# Designing a nanobody against an archaeal SAP domain-containing protein

The target is a SAP domain-containing protein from a Euryarchaeota archaeon.

Target sequence: MSLASLLETHVKKDDLLKVNKGLGIQARGTKAELTKALLAVTDSSPTRTLTLFNKEVLQQICRKIGSSPTGTKEQLIKRIYSKELRPRK

Starting nanobody, numbered sequentially along the chain: QVQLVETGGGLVQAGGSLRLSCAASGNISSIDTYGWFRQAPGKQRELVAAIIEDRVTIYADSVKGRFTISRDNTKGSVYLQMNSLKPEDTAVYYCAAGNGGVAIEDYDYWGRGTQVTVSS

This is the structural model for those sequences.
Amino acid sequence: MSLASLLETHVKKDDLLKVNKGLGIQARGTKAELTKALLAVTDSSPTRTLTLFNKEVLQQICRKIGSSPTGTKEQLIKRIYSKELRPRK
Amino acid sequence: QVQLVETGGGLVQAGGSLRLSCAASGNISSIDTYGWFRQAPGKQRELVAAIIEDRVTIYADSVKGRFTISRDNTKGSVYLQMNSLKPEDTAVYYCAAGNGGVAIEDYDYWGRGTQVTVSS
Repeated sequence: MSLASLLETHVKKDDLLKVNKGLGIQARGTKAELTKALLAVTDSSPTRTLTLFNKEVLQQICRKIGSSPTGTKEQLIKRIYSKELRPRK
Repeated sequence: QVQLVETGGGLVQAGGSLRLSCAASGNISSIDTYGWFRQAPGKQRELVAAIIEDRVTIYADSVKGRFTISRDNTKGSVYLQMNSLKPEDTAVYYCAAGNGGVAIEDYDYWGRGTQVTVSS
């Protein structure tokens, strides 16, 4: 799935708001608008984008996609990328 | 249960440099993120730089290329090297720690701050 779809599906609006506030970018509007603003700043990079969230948010994403929620933020991000974001060819 | 103490602030002329230090002590084994924030009078506290898992660094656009965050794992210290300082960098600088990313709400521990004043 796309990074935008992952964030809109598996990340709470409040967590997107907090990240956008932390970056000093648009922190109001719909979940889709918040996601679009965030991805513009991170150039839609999965690693750069997911690193901006706290560990608890990453753990919740892992649980929702059926991956292990244990380990470091780096390990969580790698699982999310491999499971849902890596192009399958 | 985590204590953070900033040092290295002071008065400096524009174009000058300062190095801020943050001594972290207590139960720091569960901390994966350290950050420097700053607050100018009448403004909101803002992220300056963060270091995540001792390897991933994040910088505010206003300081990118001028400031460098680093960590000494053996001493448990966090540093902010500030070069090419501008009057706009004048603020109280805070060391913060947690398991967050860029959201200020995700930093659980805060130092008392150190004043940095950049004169023109």

Every structure and every judgment about binding here comes from computation, not experiment.

## Trial 1: Ile52Val and Gly101Asp

The binder's Ile52, in CDR2, packs against target Thr51, while Gly101 in CDR3 grazes target residues 51–54 and Lys73. With both replaced, the modelled interface deteriorates sharply, and no reliable pose emerges. Aspartate may crowd a close approach that suits glycine, though shortening Ile52 could also contribute.

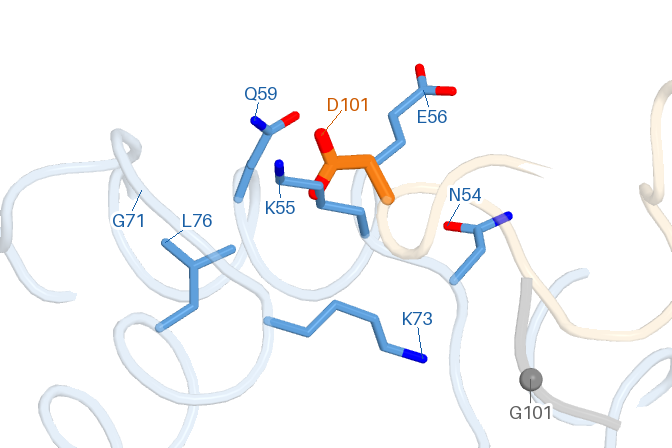
Gly101Asp is overlaid on the earlier pose near target Asn54 and Lys73, with the old side chain gray, the new one orange and target residues blue. Each close-up shows one of several predicted models, with close polar atoms joined by dashes; the description keeps to bonds found in a majority of the models.

## Trial 2: Thr33Val, Asp54Gly and Val102Ile

Binder Thr33 (CDR1) and Asp54 (CDR2) make no lasting contact. Val102 (CDR3) rests on the target's hydrophobic Val19, Leu23 and Leu52, and its backbone hydrogen-bonds to that of Leu52. The set is predicted to be tolerated, without real gain, and is not kept. Isoleucine preserves valine's contacts, as its similar chemistry would suggest. Elsewhere, binder Leu47 meets target Leu23, and binder Thr57 forms a backbone hydrogen bond to target Arg48.

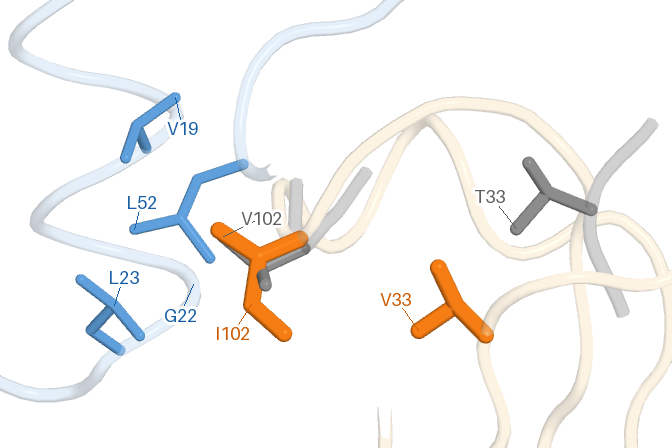
Val102Ile and Thr33Val are shown with target Val19, Leu23 and Leu52.

## Trial 3: Ile58Leu, Gly100Ser and Asp106Arg

In the binder, Ile58 (CDR2) lies against target Leu52, the Gly100 backbone hydrogen-bonds to target Lys73, and Asp106 (CDR3) hydrogen-bonds to target Asn54. The variant is expected to be a much weaker binder and cannot be placed with confidence. Arginine may disrupt the Asn54 bond and sit poorly near the target's lysines, but its effect is not isolated.

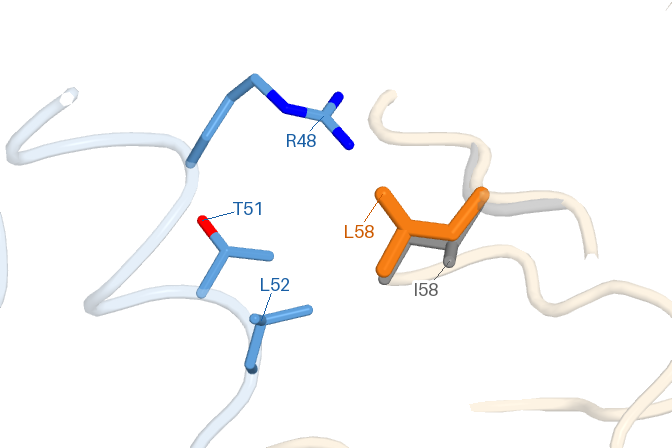
Ile58Leu is overlaid on the earlier pose beside target Arg48, Thr51 and Leu52.

## Trial 4: Gly100Arg and Val102Thr

These substitutions alter the binder glycine bonded to target Lys73 and the valine on the hydrophobic patch. Together they are computed to be strongly unfavorable, leaving the pose unresolved. Plausibly, arginine brings bulk and like charge toward Lys73, while threonine presents a hydroxyl to a surface that cannot satisfy it.

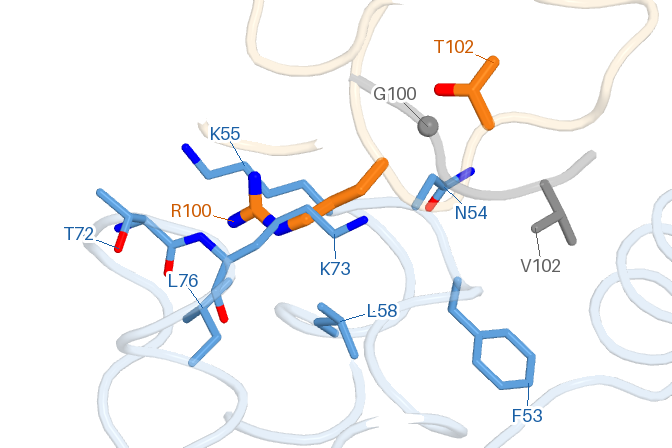
Val102Thr and Gly100Arg are overlaid on the earlier pose near target Phe53, Asn54 and Lys73.

## Trial 5: Asp32Glu, Gly101Ser and Val102Asp

Binder Asp32 (CDR1) only brushes target Lys73, Gly101 skims the segment around target Leu52, and Val102 covers the hydrophobic patch. The combination is predicted to be severely damaging, with no dependable pose. Burying aspartate against the target's Val19 and Leu23 is a likely cost, since a charge must give up its water there.

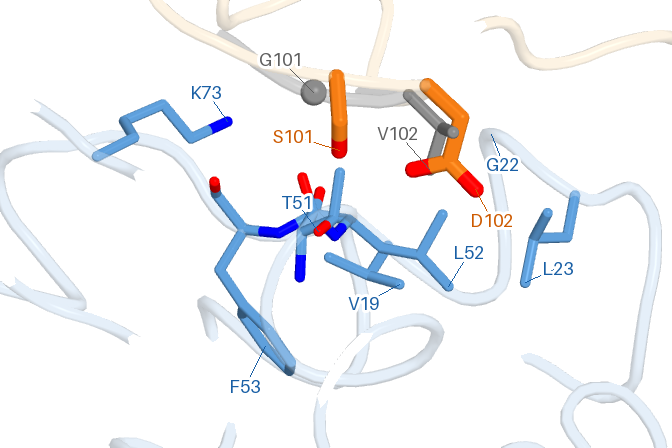
Val102Asp and Gly101Ser are overlaid on the earlier pose near target Val19, Leu23 and Leu52.

## Trial 6: Thr33Val and Val56Ile

The binder's Thr33 has no steady partner, and Val56 in CDR2 packs on target Thr51. The modelled interface is essentially unchanged, so the starting nanobody remains the best design so far. Val33 still makes no contact and Ile56 still meets Thr51, suggesting that the extra carbon finds little to do.

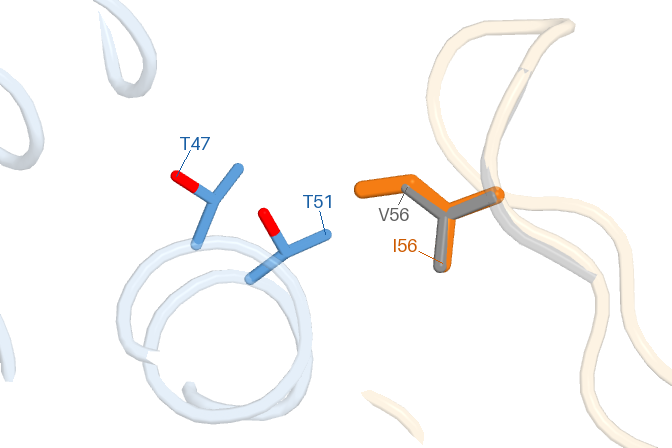
Val56Ile is shown beside target Thr47 and Thr51, with the old binder overlaid on the new pose.

## Trial 7: Asp32Leu and Gly101Leu

Leucine replaces two binder residues that lightly touch target Lys73, with Gly101 also skirting target residues 51–54. This is expected to hurt badly, and the binder finds no convincing placement. Every variant so far with a side chain at 101 has fared poorly, hinting at limited room, though each also carries other substitutions.

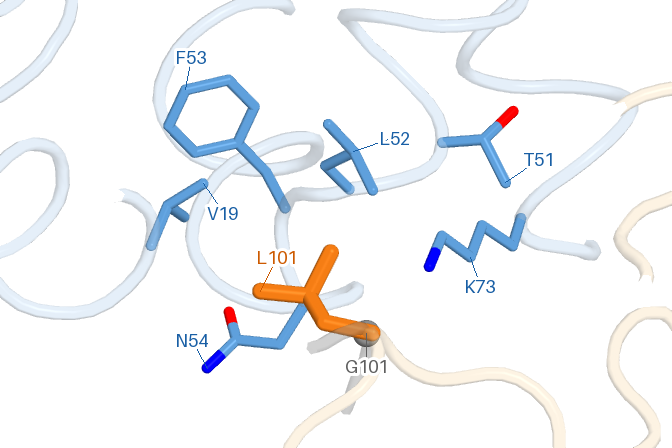
Gly101Leu is shown near target Thr51, Leu52, Phe53 and Asn54.

## Trial 8: Val56Leu and Asp106Ser

Binder Val56 contacts target Thr51, and Asp106 both packs against and hydrogen-bonds to target Asn54. The pair is computed to be unfavorable, and the pose becomes uncertain. Serine may be too short to replace aspartate's bond, but leucine's share cannot be separated here.

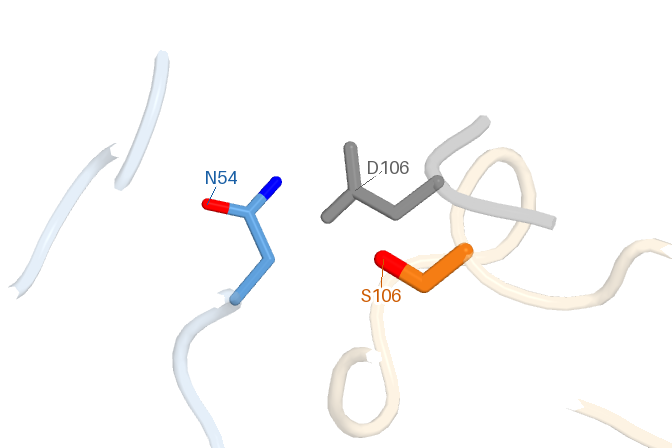
Asp106Ser is shown beside target Asn54.

## Trial 9: Glu53Tyr, Ile58Leu and Ala103Val

Binder Glu53 (CDR2) hydrogen-bonds to the backbone of target Glu74, despite their like charges. Ile58 touches target Leu52, and Ala103 (CDR3) touches target Lys18. The result is expected to be a weaker binder, with no trustworthy pose. Any relief of charge repulsion may be outweighed by a lost hydrogen bond or poorer packing.

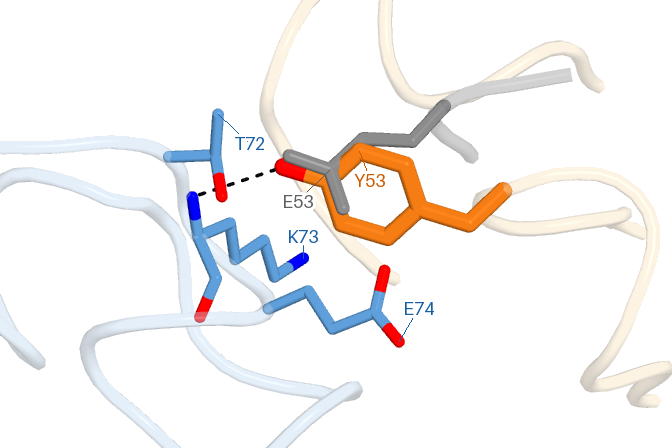
Glu53Tyr is shown near target Thr72, Lys73 and Glu74.

## Trial 10: Gly100Ala, Glu105Lys and Asp106Glu

In the binder's CDR3, Gly100 bonds to target Lys73, Glu105 lies against target Lys18, and Asp106 bonds to target Asn54. The modelled interface deteriorates greatly and loses any well-defined pose. Placing lysine beside Lys18 is one plausible cause, and even small extensions at 100 and 106 could displace hydrogen bonds.

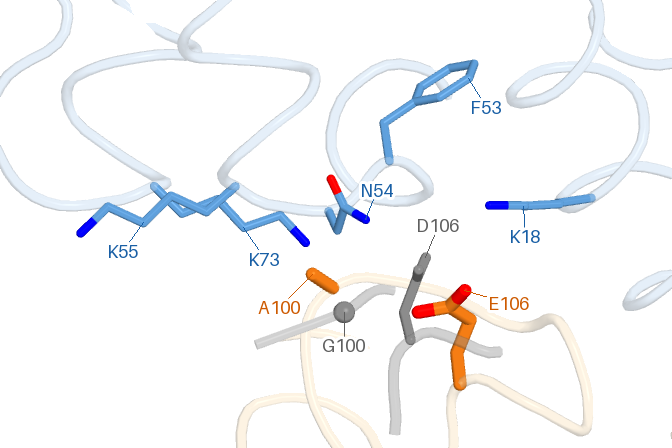
Gly100Ala and Asp106Glu are shown near target Lys18, Asn54 and Lys73.

## Trial 11: Glu53Phe and Gly100Leu

Hydrophobic residues replace binder Glu53 and Gly100, which hydrogen-bond to target Glu74 and Lys73, respectively. The change is predicted to be highly damaging, and no credible pose results. Phenylalanine cannot reproduce glutamate's side-chain bond, and position 100 may need glycine's small size or backbone freedom.

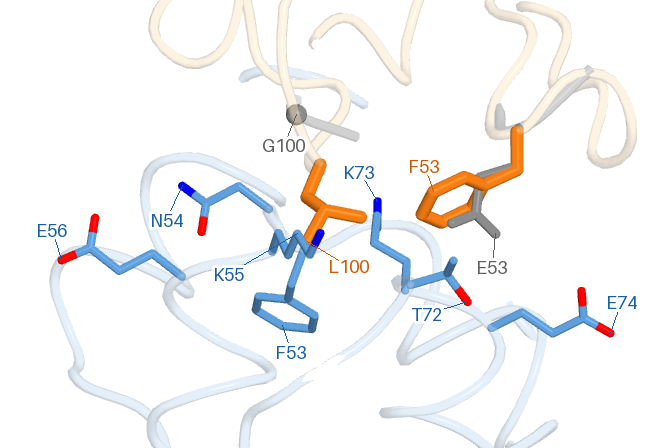
Gly100Leu and Glu53Phe are overlaid on the earlier pose near target Asn54, Lys73 and Glu74.

## Trial 12: Thr33Ile and Val56Leu

Binder Thr33 lacks a stable contact, while Val56 sits against target Thr51. The modelled interface improves, and this becomes the best design so far.

Ile33 grazes target Thr51 and Lys73, and Leu56 now packs on target Arg48, whose long aliphatic stem can support a hydrophobic neighbor. Binder Leu47 and Ile58 gain target Leu23. The binder's Gly100 trades its bond to Lys73 for a backbone bond with Asn54, and its Glu53 no longer lies close to target Glu74. The binder seems to settle into a shifted position. Because Leu56 also appears in trial 8, the setback there may stem from Asp106Ser, or leucine may need Ile33 alongside it.

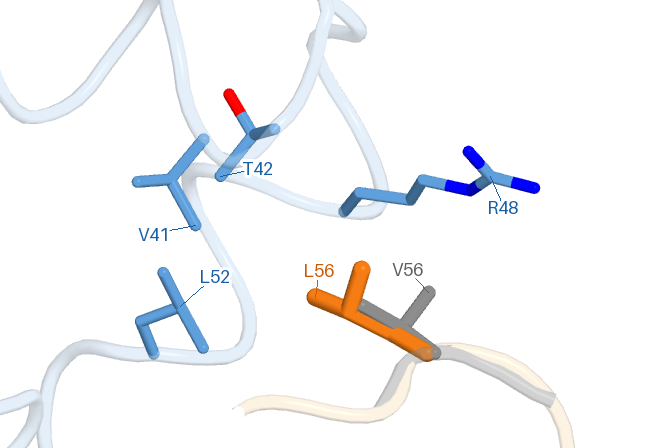
Val56Leu is shown near target Val41, Thr42 and Arg48, with the old binder overlaid on the new pose.

## Trial 13: Asn99His and Ile104Pro

Both positions lie in the binder's CDR3, where Asn99 makes glancing contact with target Lys73 and Ile104 has no regular partner. The pair is expected to hurt substantially, and the pose is no longer reliable. The old contacts offer little explanation, but proline restricts the backbone and could reshape the loop.

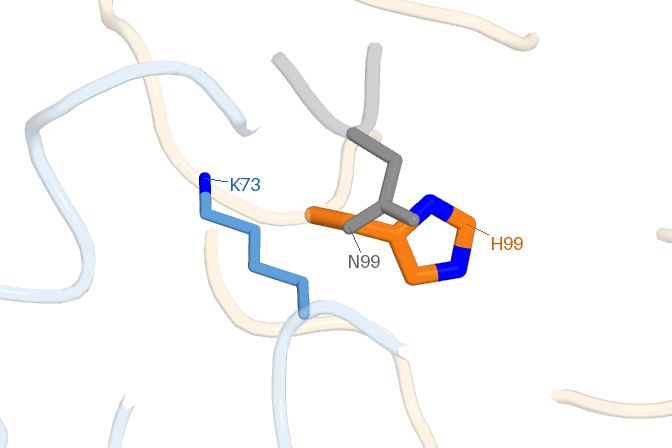
Asn99His is shown beside target Lys73.

## Trial 14: Arg55Gly, Asn99His and Val102Gly

Binder Arg55 (CDR2) has no steady contact, Asn99 brushes target Lys73, and Val102 packs on target Val19, Leu23 and Leu52. The set is predicted to be advantageous, and all three are carried forward.

His99 makes a backbone hydrogen bond to Lys73, which points toward proline as the problem in trial 13. Gly102 gives up valine's packing but keeps the backbone bond to Leu52. That bond may matter more than the side chain, provided nothing polar is pushed into the patch. Gly55 touches nothing, yet binder Ile52 and Asp54 now pack on target Arg48, and binder Asp32 on target Thr51. Removing Arg55's positive charge may ease the approach to Arg48, although no substitution can be credited alone.

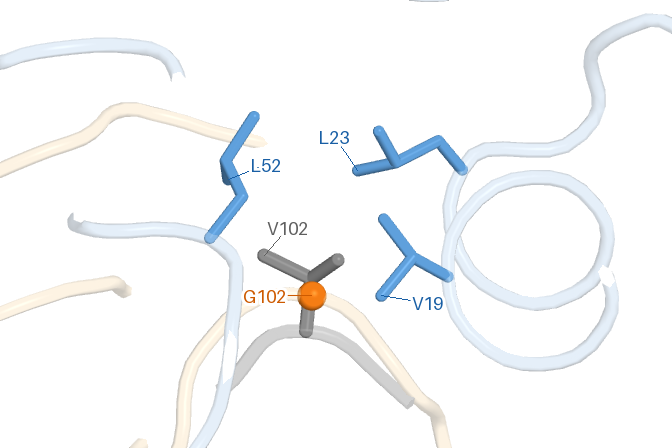
Val102Gly is shown beside target Val19, Leu23 and Leu52.

## Trial 15: Glu53Pro and Ile58Gln

By now binder Glu53 has no consistent partner, and Ile58 packs on target Leu23 and Val41. The pair is computed to be favorable, giving a new best design so far.

Pro53 packs on target Arg48 and Thr51 and makes a backbone hydrogen bond to Arg48, and its ring may also steady CDR2. Gln58 retains isoleucine's packing and adds a hydrogen bond to the Leu23 backbone, apparently suiting the boundary between nonpolar side chains and exposed main chain. In the binder's framework, Gln44 bonds to target Lys21 and Leu47 reaches target Gly24, while Ile52 in CDR2 gains target Leu52. These gains seem to outweigh the loss of binder Asp32's salt bridge to Lys73, Leu56's contact with Thr42 and Gly100's bond to Asn54.

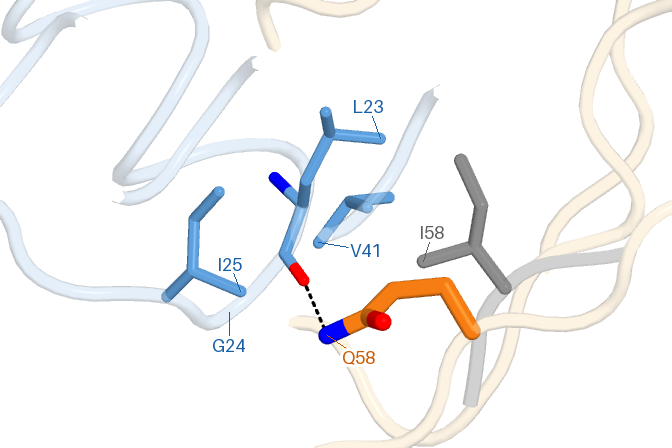
Ile58Gln is shown near target Leu23, Gly24 and Val41.

## Trial 16: Leu56Tyr and Gly101Arg

Binder Leu56 rests on target Arg48, and Gly101 lightly touches target residues 51–53 and Lys73. The variant is expected to be a far weaker binder and has no secure pose. Arginine fits the pattern of poorly received side chains at 101, though tyrosine's bulk may add to the cost.

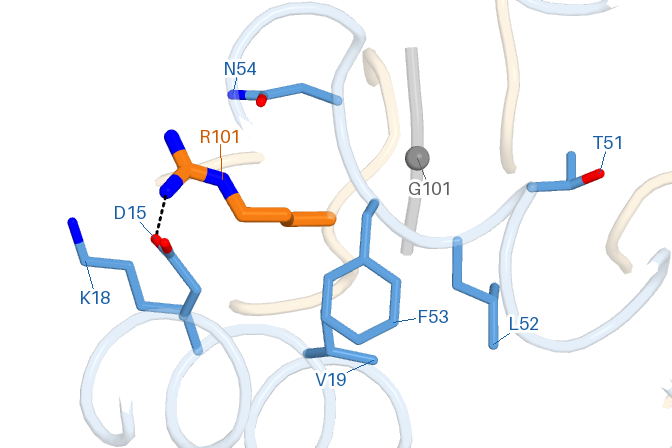
Gly101Arg is shown near target Lys18, Val19, Leu52 and Phe53.

## Trial 17: Leu56Ile and His99Glu

The binder's Leu56 packs on target Arg48, and His99 bonds through its backbone to target Lys73. The modelled interface deteriorates markedly. Both contacts survive, and only binder Leu47's contact with target Gly24 disappears, which hardly explains so large a drop. Isoleucine is tolerated at 56 in trial 6, casting some suspicion on glutamate, but there it faces a different target residue.

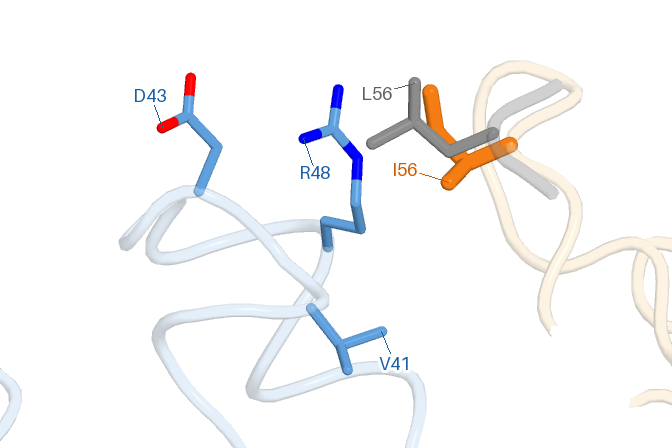
Leu56Ile is shown near target Val41, Asp43 and Arg48.

## Trial 18: Leu56Phe and Glu105Asp

Binder Leu56 leans on target Arg48, while Glu105 just reaches target Lys18. The pair is predicted to be very damaging and is not kept.

Phe56 spreads over target Val41, Thr42 and Arg48, and the shorter Asp105 has no steady contact. Binder Asp32 and Gly100 recover their links to target Lys73 and Asn54, but binder Gln44, Leu47 and Ile52 lose theirs to target Lys21, Gly24 and Leu52. The ring may tilt the binder away from the framework contacts, so broader local packing need not help overall.

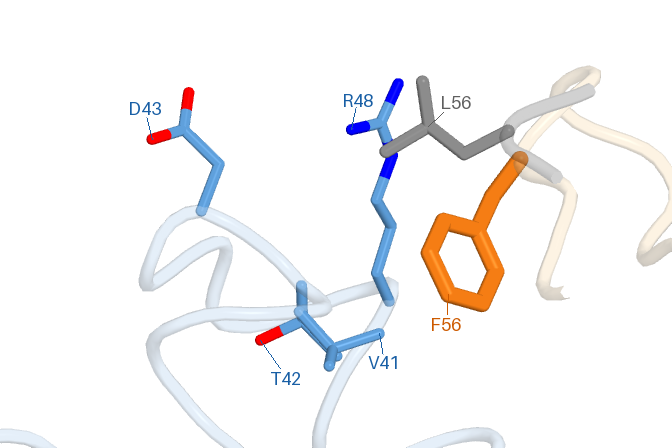
Leu56Phe is shown near target Val41, Thr42 and Arg48.

## The resulting design

The best design overall comes from trial 15 and carries Thr33Ile, Glu53Pro, Arg55Gly, Val56Leu, Ile58Gln, Asn99His and Val102Gly. It has a confidently modelled interface and is expected to be a much stronger binder than the starting nanobody.

Final sequence: QVQLVETGGGLVQAGGSLRLSCAASGNISSIDIYGWFRQAPGKQRELVAAIIPDGLTQYADSVKGRFTISRDNTKGSVYLQMNSLKPEDTAVYYCAAGHGGGAIEDYDYWGRGTQVTVSS

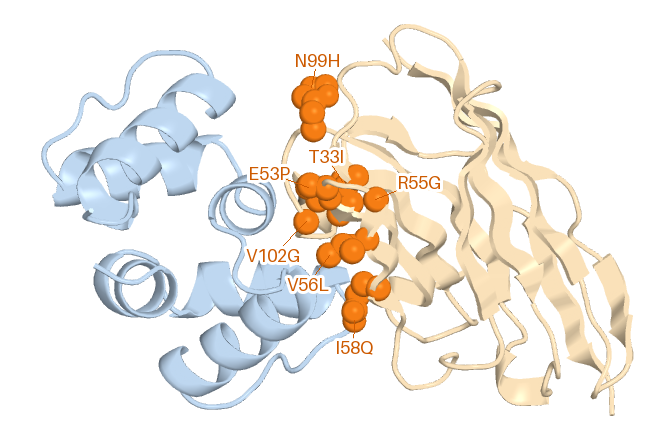
The whole final complex shows the target in pale blue, the binder in pale orange and side chains that differ from the start as orange spheres.

## What this target wants from a binder

The predictions favor a CDR2 that gathers around the target's helical Arg48, with hydrophobic Ile52, Pro53 and Leu56 for packing and acidic Asp54 for a salt bridge. Binder Gln58 combines packing with a hydrogen bond at target Leu23. Framework Leu47 and Gln44 extend the interface to target Gly24 and Lys21, and Asp32 in CDR1 rests on target Thr51.

In CDR3, the predictions favor small residues and backbone hydrogen bonds: glycine at 100 and 101, binder His99 bonded to target Lys73, and binder Gly102 bonded to target Leu52. Position 102 also accommodates valine or isoleucine. Binder Ala103 fits against target Lys18, and binder Asp106 supplies a hydrogen bond to target Asn54.

The predictions disfavor side chains at binder positions 100 and 101, polar side chains at 102, aromatic rings at 56, proline at 104, and replacing Glu105 or Asp106. Because every trial combines substitutions, these preferences are inferences from patterns rather than isolated effects.